A protein surface that mixes aromatic rings, charged side chains and a glycine-rich turn poses a chemical problem: a binder must cover the greasy parts while replacing the water it strips from polar groups. Here that surface belongs to a recombinase domain-containing protein from Gammaproteobacteria, and the binder is a nanobody. Every structure and binding effect described is computed, not measured.

Target sequence: MTRTEHQQHRQHVLNLVYPLVKAGWKIPSYQKAVNYLNAKEIRTARGNPWTRKRLFRFLQNAGYSGLWGLKQLDIAPEIASK

Starting nanobody: QVQLQESGGGLVQPGGSLRLSCAASGLSISRHAMSWYRQAPGKERELVATTISLPDIAQYADSVKGRFTISRDNAKNTVSLQMNSLKPEDTAVYYCNLRVESPDGAENYWGQGTQVTVSS

The predicted pose of the binder on its target:
Amino acid sequence: MTRTEHQQHRQHVLNLVYPLVKAGWKIPSYQKAVNYLNAKEIRTARGNPWTRKRLFRFLQNAGYSGLWGLKQLDIAPEIASK
Amino acid sequence: QVQLQESGGGLVQPGGSLRLSCAASGLSISRHAMSWYRQAPGKERELVATTISLPDIAQYADSVKGRFTISRDNAKNTVSLQMNSLKPEDTAVYYCNLRVESPDGAENYWGQGTQVTVSS
């Protein structure tokens, strides 16, 4: 996977998770978000199924504190280049 | 033991400015959301501003956009709220919050609050 393909994949995952955290008045659990991604057959960059720890680490590496931090945004997130 | 200590509150005339500061100890604020909340008498506590470490993102309540600026200093383990063009409706106790998220939930830590009074 090229650097560009990796960044596009990370952005694609965020584009799926962001609407999920905005859809209701409560943030979903990590397990609910994980089940959503796996049911759509969206995998990690390495091709693995999501777990709660993998999703949390993904969000932290993308610069967000977690699902709550993502929910606070008024506009769709973009992957930080740094 | 995580502790948050606020400072910088006081009495100011309308149109004036104040800078609140929150010093955290017992835990690094890096990678965690830091926020300011406020509560006026008889009202619910409301989120005023929040900052998320990376990307460098701040979010604000509509009522304070353009007037308030949240900033963080990870090296000093502090977060600040610059409040400009203050109005009487900004009068409240302001609370610092540190939210530590995990895959299993979140822990919230609160400061004691600092009073901000905007009056002639």
């Amino acid at each position: 996977m090229t650097r560009t393909e990796h960044q596009q994949h990370r952005q694609h995952v965020l584009n799926l998770v962001y609407p999920l955290v905005k859809a209701g008045w409560k943030i979903p659990s990590y397990q609910k978000a994980v089940n959503y991604l796996n049911a759509k057959e969206i995998r990690t960059a390495r091709g693995n199924p999501w777990t709660r720890k993998r999703l949390f680490r993904f969000l932290q590496n993308a610069g967000y504190s977690g699902l709550w931090g993502l929910k606070q945004l008024d506009i769709a997130p973009e992957i930080a280049s740094k | 033991q995580v502790q948050l200590q606020e400072s910088g509150g006081g009495l100011v005339q309308p149109g004036g400015s104040l800078r609140l500061s929150c010093a955290a100890s017992g835990l690094s604020i890096s990678r965690h959301a830091m926020s300011w909340y406020r509560q006026a008498p008889g009202k619910e506590r409301e989120l005023v501003a929040t900052t998320i470490s990376l990307p460098d993102i701040a979010q604000y309540a509509d009522s304070v956009k353009g007037r308030f600026t949240i900033s963080r200093d990870n090296a000093k383990n502090t977060v600040s709220l610059q409040m400009n063009s203050l109005k009487p409706e900004d009068t409240a106790v302001y609370y610092c919050n540190l939210r530590v998220e995990s895959p299993d939930g979140a822990e919230n830590y609160w400061g004691q609050g600092t009073q901000v009074t905007v009056s002639s």

Numbering runs sequentially along each chain, not by an antibody scheme. All mutations are made in the current lead, initially the starting nanobody.

What happens on changing glutamate 101 to methionine in CDR3?

Prediction: Computed binding drops sharply. Glu101 hydrogen-bonds to the target's Ser65 and its backbone from Gly66 through Gly69, whereas the mutant cannot be placed reliably. Methionine probably cannot replace a carboxylate that accepts bonds from backbone amides at the start of a helix.

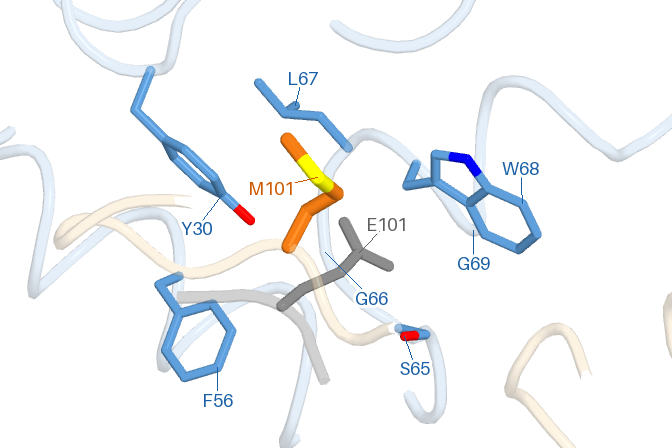
Glutamate 101 (gray) to methionine (orange), with target residues including Ser65 through Gly69 in blue. Throughout, dashed lines are the polar contacts of just the one model drawn; only those that persist from model to model count as bonds in the text.

How does arginine 31 to leucine fare in CDR1?

Prediction: The calculation disfavors it. Both residues hydrogen-bond through their backbone to target Gln60, so the contacts leave the loss unexplained.

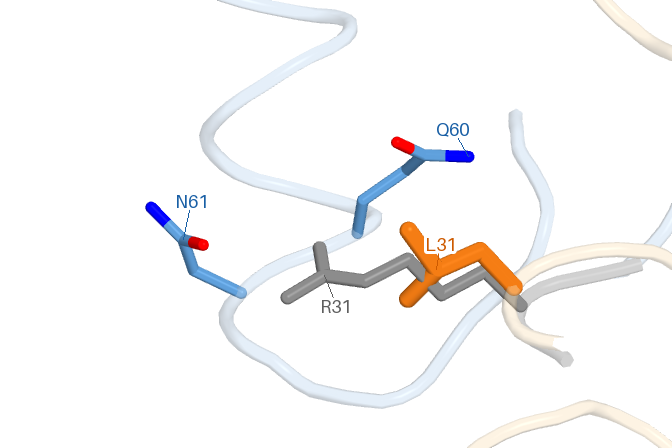
Arginine 31 to leucine, with target Gln60 and Asn61.

What does leucine 54 to aspartate do in CDR2?

Prediction: It is expected to be neutral and is not kept. Leucine only grazes target Gly63 and Tyr64, and aspartate is similarly peripheral. Binder Gln59 gains contact with target Asp74, to no evident benefit.

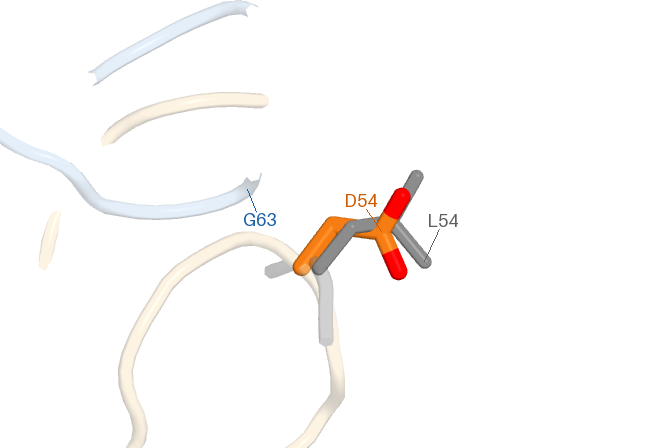
Leucine 54 to aspartate, with target Gly63.

What if threonine 50 to valine in CDR2 accompanies arginine 99 to valine in CDR3?

Prediction: The pair is strongly disfavored. Thr50 brushes target Trp68 and Arg99 rests against it, but the mutant has no dependable modelled complex. Neither mutation can be blamed alone.

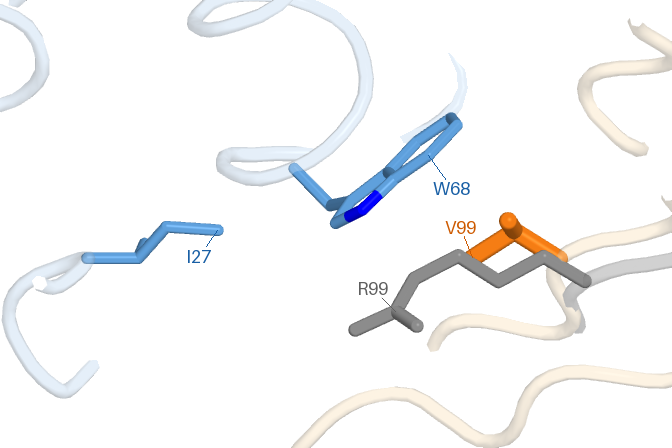
Arginine 99 to valine, with target Ile27 and Trp68.

What about proline 55 to lysine in CDR2 with arginine 99 to lysine in CDR3?

Prediction: Computed binding goes up, and this mutant becomes the current lead. Position 55 still lies against target Gly63 and Tyr64, and position 99 against Trp68. Lysine's long chain plausibly covers that ring as arginine's does, but these contacts do not reveal which mutation helps.

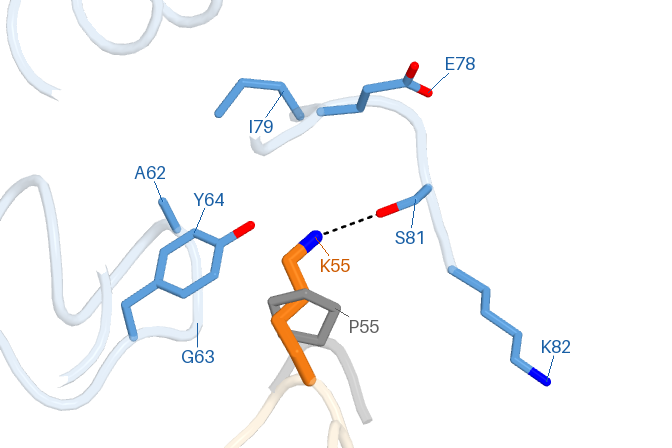
Proline 55 to lysine, with target residues including Gly63, Tyr64 and Ser81.

How does serine 102 to histidine in CDR3 compare?

Prediction: Computed binding holds about level, and serine stays. Either residue only skims target Tyr30 and Phe56. Binder Pro103 loses its backbone hydrogen bond to target Arg52, apparently at little cost.

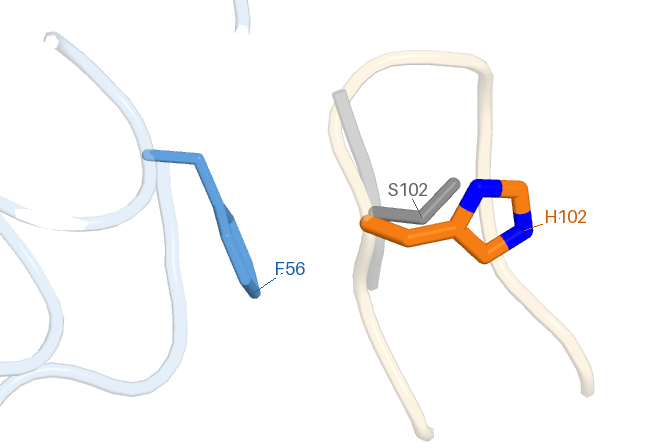
Serine 102 to histidine, with target Phe56.

What follows from isoleucine 57 to asparagine in CDR2?

Prediction: The calculation is indifferent, so isoleucine remains. Both side chains lean on target Leu73, suggesting that this contact does not require a hydrophobic residue.

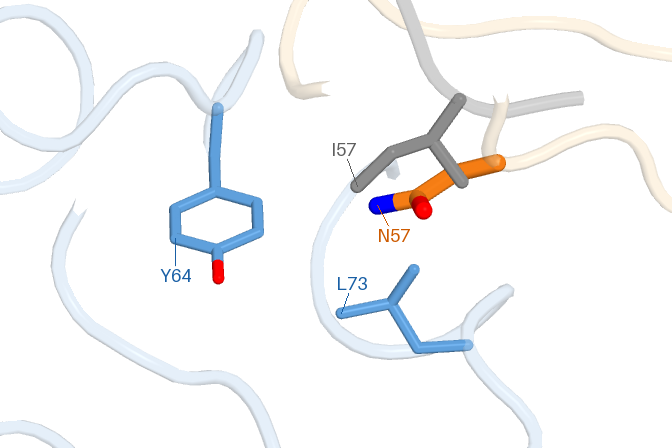
Isoleucine 57 to asparagine, with target Tyr64 and Leu73.

What comes of isoleucine 52 to threonine in CDR2 plus aspartate 104 to proline in CDR3?

Prediction: Together they are predicted to be deleterious. Thr52 gains a backbone hydrogen bond with target Ser65 but gives up isoleucine's packing against Tyr64, Gln72 and Leu73. Pro104 forfeits the salt bridge to target Arg52. Either loss could be responsible.

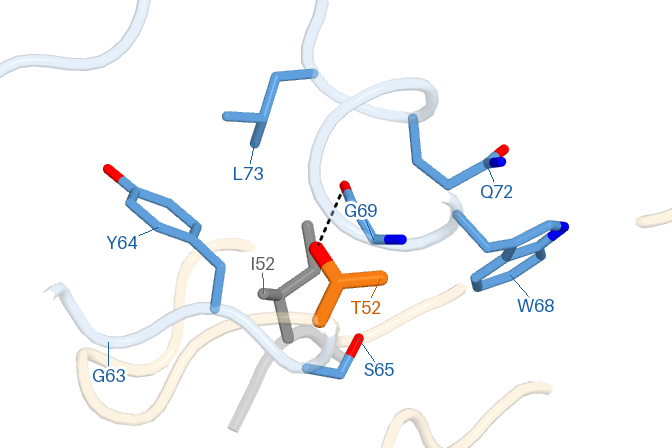
Isoleucine 52 to threonine, with target residues including Tyr64, Ser65 and Leu73.

How does serine 102 to phenylalanine fare in CDR3?

Prediction: Computed binding goes down. Like serine, the ring hardly reaches target Tyr30 and Phe56. Binder Pro103 loses its bond to target Arg52, as with histidine, and also its packing against Lys53, which may explain the difference.

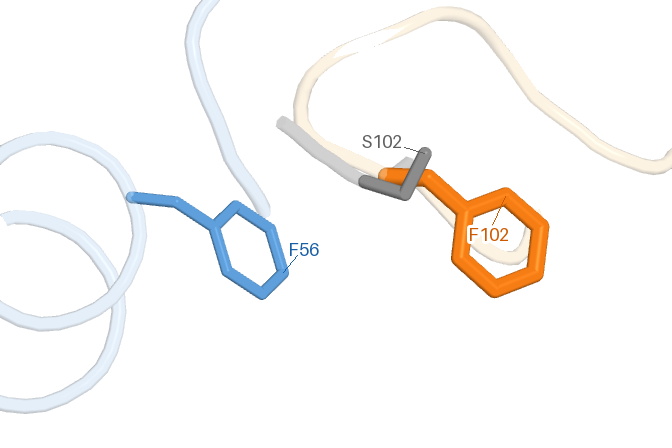
Serine 102 to phenylalanine, with target Phe56.

What do glutamate 101 to tyrosine and proline 103 to tyrosine do together in CDR3?

Prediction: The calculation heavily disfavors them. The mutations remove Glu101's hydrogen-bonding carboxylate and Pro103's fit against target Arg52, Lys53 and Phe56, and no credible binding arrangement emerges. This echoes the methionine mutant, although either tyrosine could contribute.

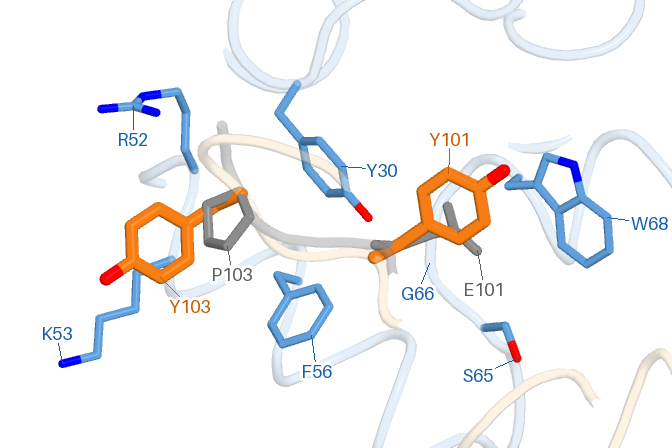
Glutamate 101 and proline 103 to tyrosine, with target residues including Arg52, Phe56 and Trp68.

What is the effect of isoleucine 52 to valine in CDR2?

Prediction: It is predicted to be beneficial and joins the current lead. Valine keeps contact with target Gly69 and Gln72, lets go of Tyr64 and Leu73, and hydrogen-bonds through its backbone to Ser65. Binder Ser53 now bonds to the backbone of target Gly63. A smaller hydrophobic side chain may let the loop settle closer.

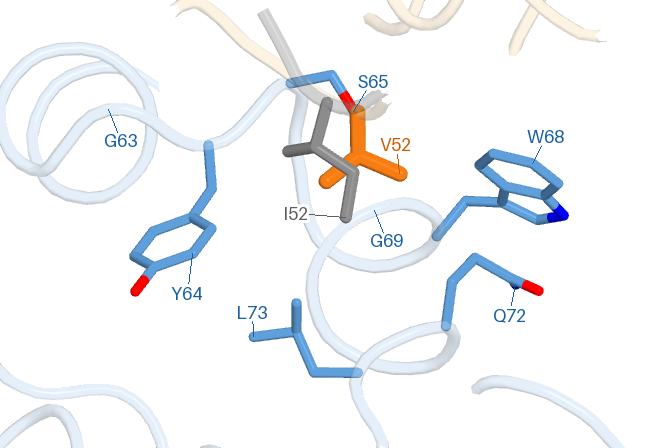
Isoleucine 52 to valine, with target residues including Ser65, Gly69 and Gln72.

What about threonine 50 to serine in CDR2?

Prediction: This mutant is disfavored. Threonine sits against target Gln72, while serine merely brushes Trp68, so the missing methyl group probably supplies useful packing.

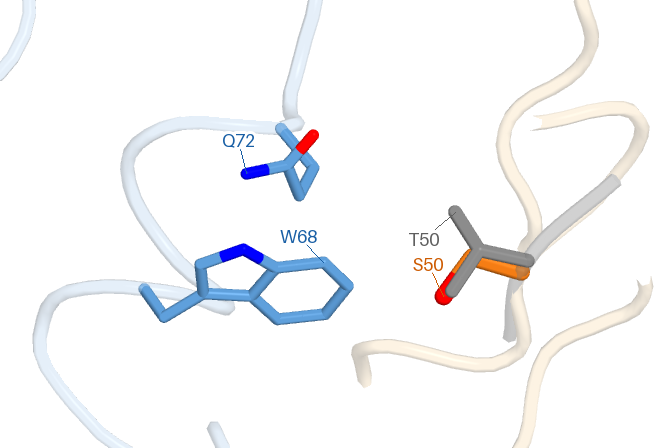
Threonine 50 to serine, with target Trp68 and Gln72.

How does serine 53 to glycine in CDR2 compare?

Prediction: Computed binding rises, and glycine enters the current lead. Serine's hydrogen bond to target Gly63 and its packing against Gly63 and Tyr64 give way to faint contact. However, binder Val52 now reaches target Tyr64 and Leu73, and binder Thr50 meets Trp68. Glycine's small size or flexibility may improve its neighbors' fit.

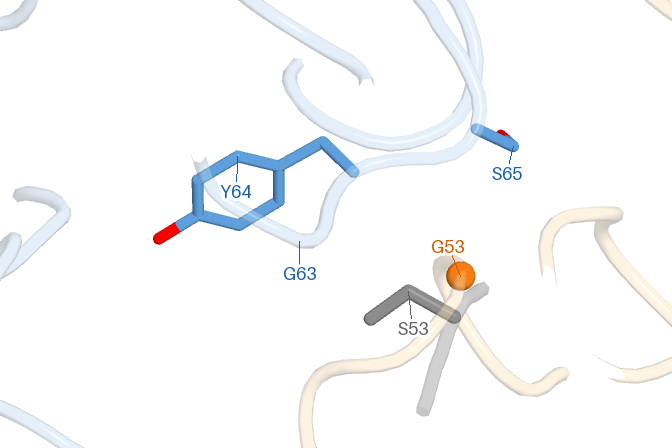
Serine 53 to glycine, with target Gly63, Tyr64 and Ser65.

What does alanine 33 to tryptophan do in CDR1?

Prediction: It is predicted to be severely deleterious. Alanine's methyl group rests on target Trp68, and with tryptophan the nanobody finds no convincing placement. There is probably no room for the large ring.

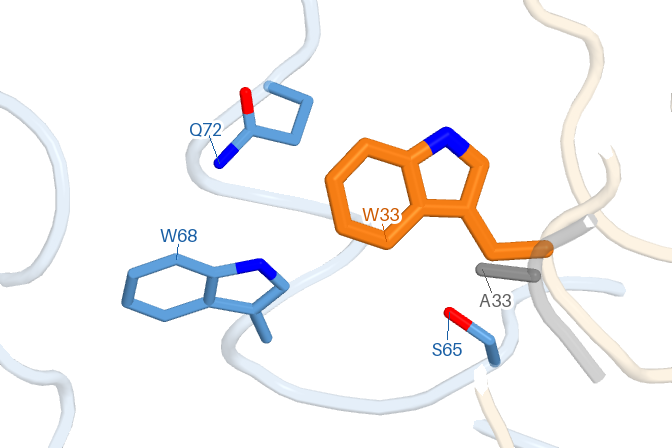
Alanine 33 to tryptophan, with target Ser65, Trp68 and Gln72.

What follows from glycine 53 to alanine in CDR2?

Prediction: Computed binding falls steeply. Alanine presses on target Tyr64, which glycine only grazes, but binder Val52 loses that ring and binder Lys55 loses hydrogen bonds to target Gly63 and Ser81. A side chain here seems to disturb the loop, a cost that serine may partly offset with its hydrogen bond.

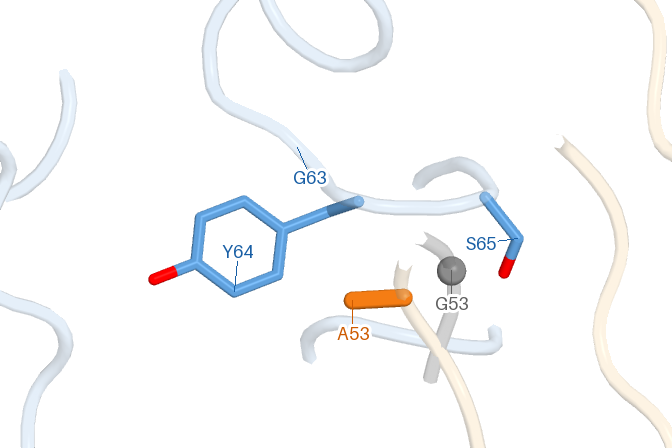
Glycine 53 to alanine, with target Gly63, Tyr64 and Ser65.

How does valine 52 to serine fare in CDR2?

Prediction: The calculation strongly disfavors it. Valine's packing against target Tyr64, Gly69 and Leu73 and its backbone bonds to Ser65 are replaced by glancing contact with Gly63 and Gly69. Serine is likely too small and polar for this patch.

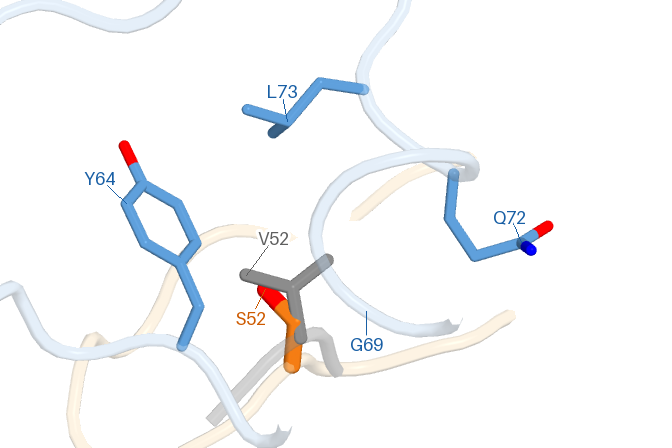
Valine 52 to serine, with target Tyr64, Gly69, Gln72 and Leu73.

What happens on changing threonine 50 to tyrosine in CDR2?

Prediction: Computed binding goes down by a wide margin. Tyrosine retains contact with target Gln72 but not Trp68, and binder Val52 loses its bonds to target Ser65 and its contact with Leu73. The ring may wedge the loop away.

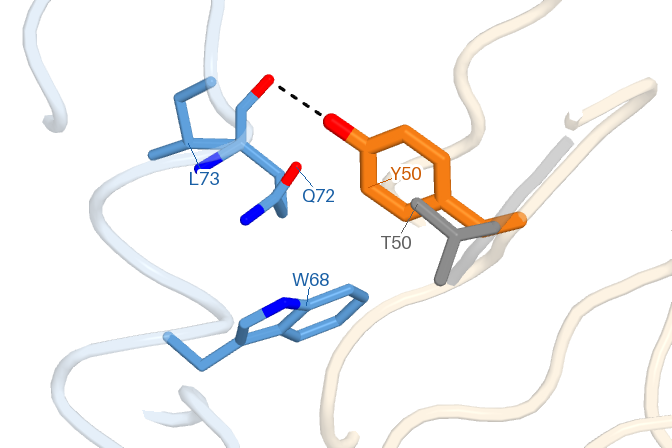
Threonine 50 to tyrosine, with target Trp68, Gln72 and Leu73.

The best design carries isoleucine 52 to valine, serine 53 to glycine, proline 55 to lysine and arginine 99 to lysine. Its predicted binding is far better than the starting nanobody's, and its interface is modelled with confidence.

Final nanobody: QVQLQESGGGLVQPGGSLRLSCAASGLSISRHAMSWYRQAPGKERELVATTVGLKDIAQYADSVKGRFTISRDNAKNTVSLQMNSLKPEDTAVYYCNLKVESPDGAENYWGQGTQVTVSS

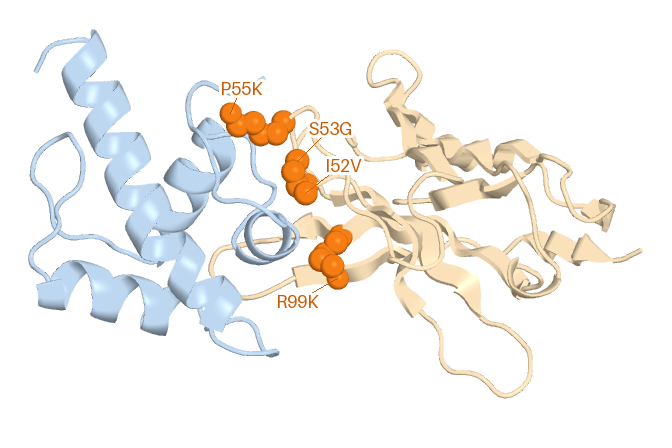
The final complex, with the target pale blue, the binder pale orange and the mutated side chains as orange spheres.

Against this target, the predictions favor a binder that satisfies backbone groups and fits closely around aromatic rings. In CDR3, that means glutamate at 101 for the target's Ser65 to Gly69 stretch. Binder Pro103 packs beside target Arg52 and binder Asp104 forms a salt bridge with it, though neither is tested alone. Target Trp68 is covered by a small alanine at 33, a compact threonine at 50 and a long lysine or arginine at 99.

In CDR2, the calculation prefers a small, branched hydrophobic residue at 52 and glycine at 53. In the final model, binder Lys55 hydrogen-bonds to the backbone of target Gly63, Glu78, Ile79 and Ser81, while positions 54 and 57 appear to tolerate polar replacements. The predictions argue against removing the carboxylate at 101, placing large aromatics at 33 or 50 or phenylalanine at 102, shrinking 50 or 52 to serine, adding a side chain at 53, and exchanging arginine 31 for leucine.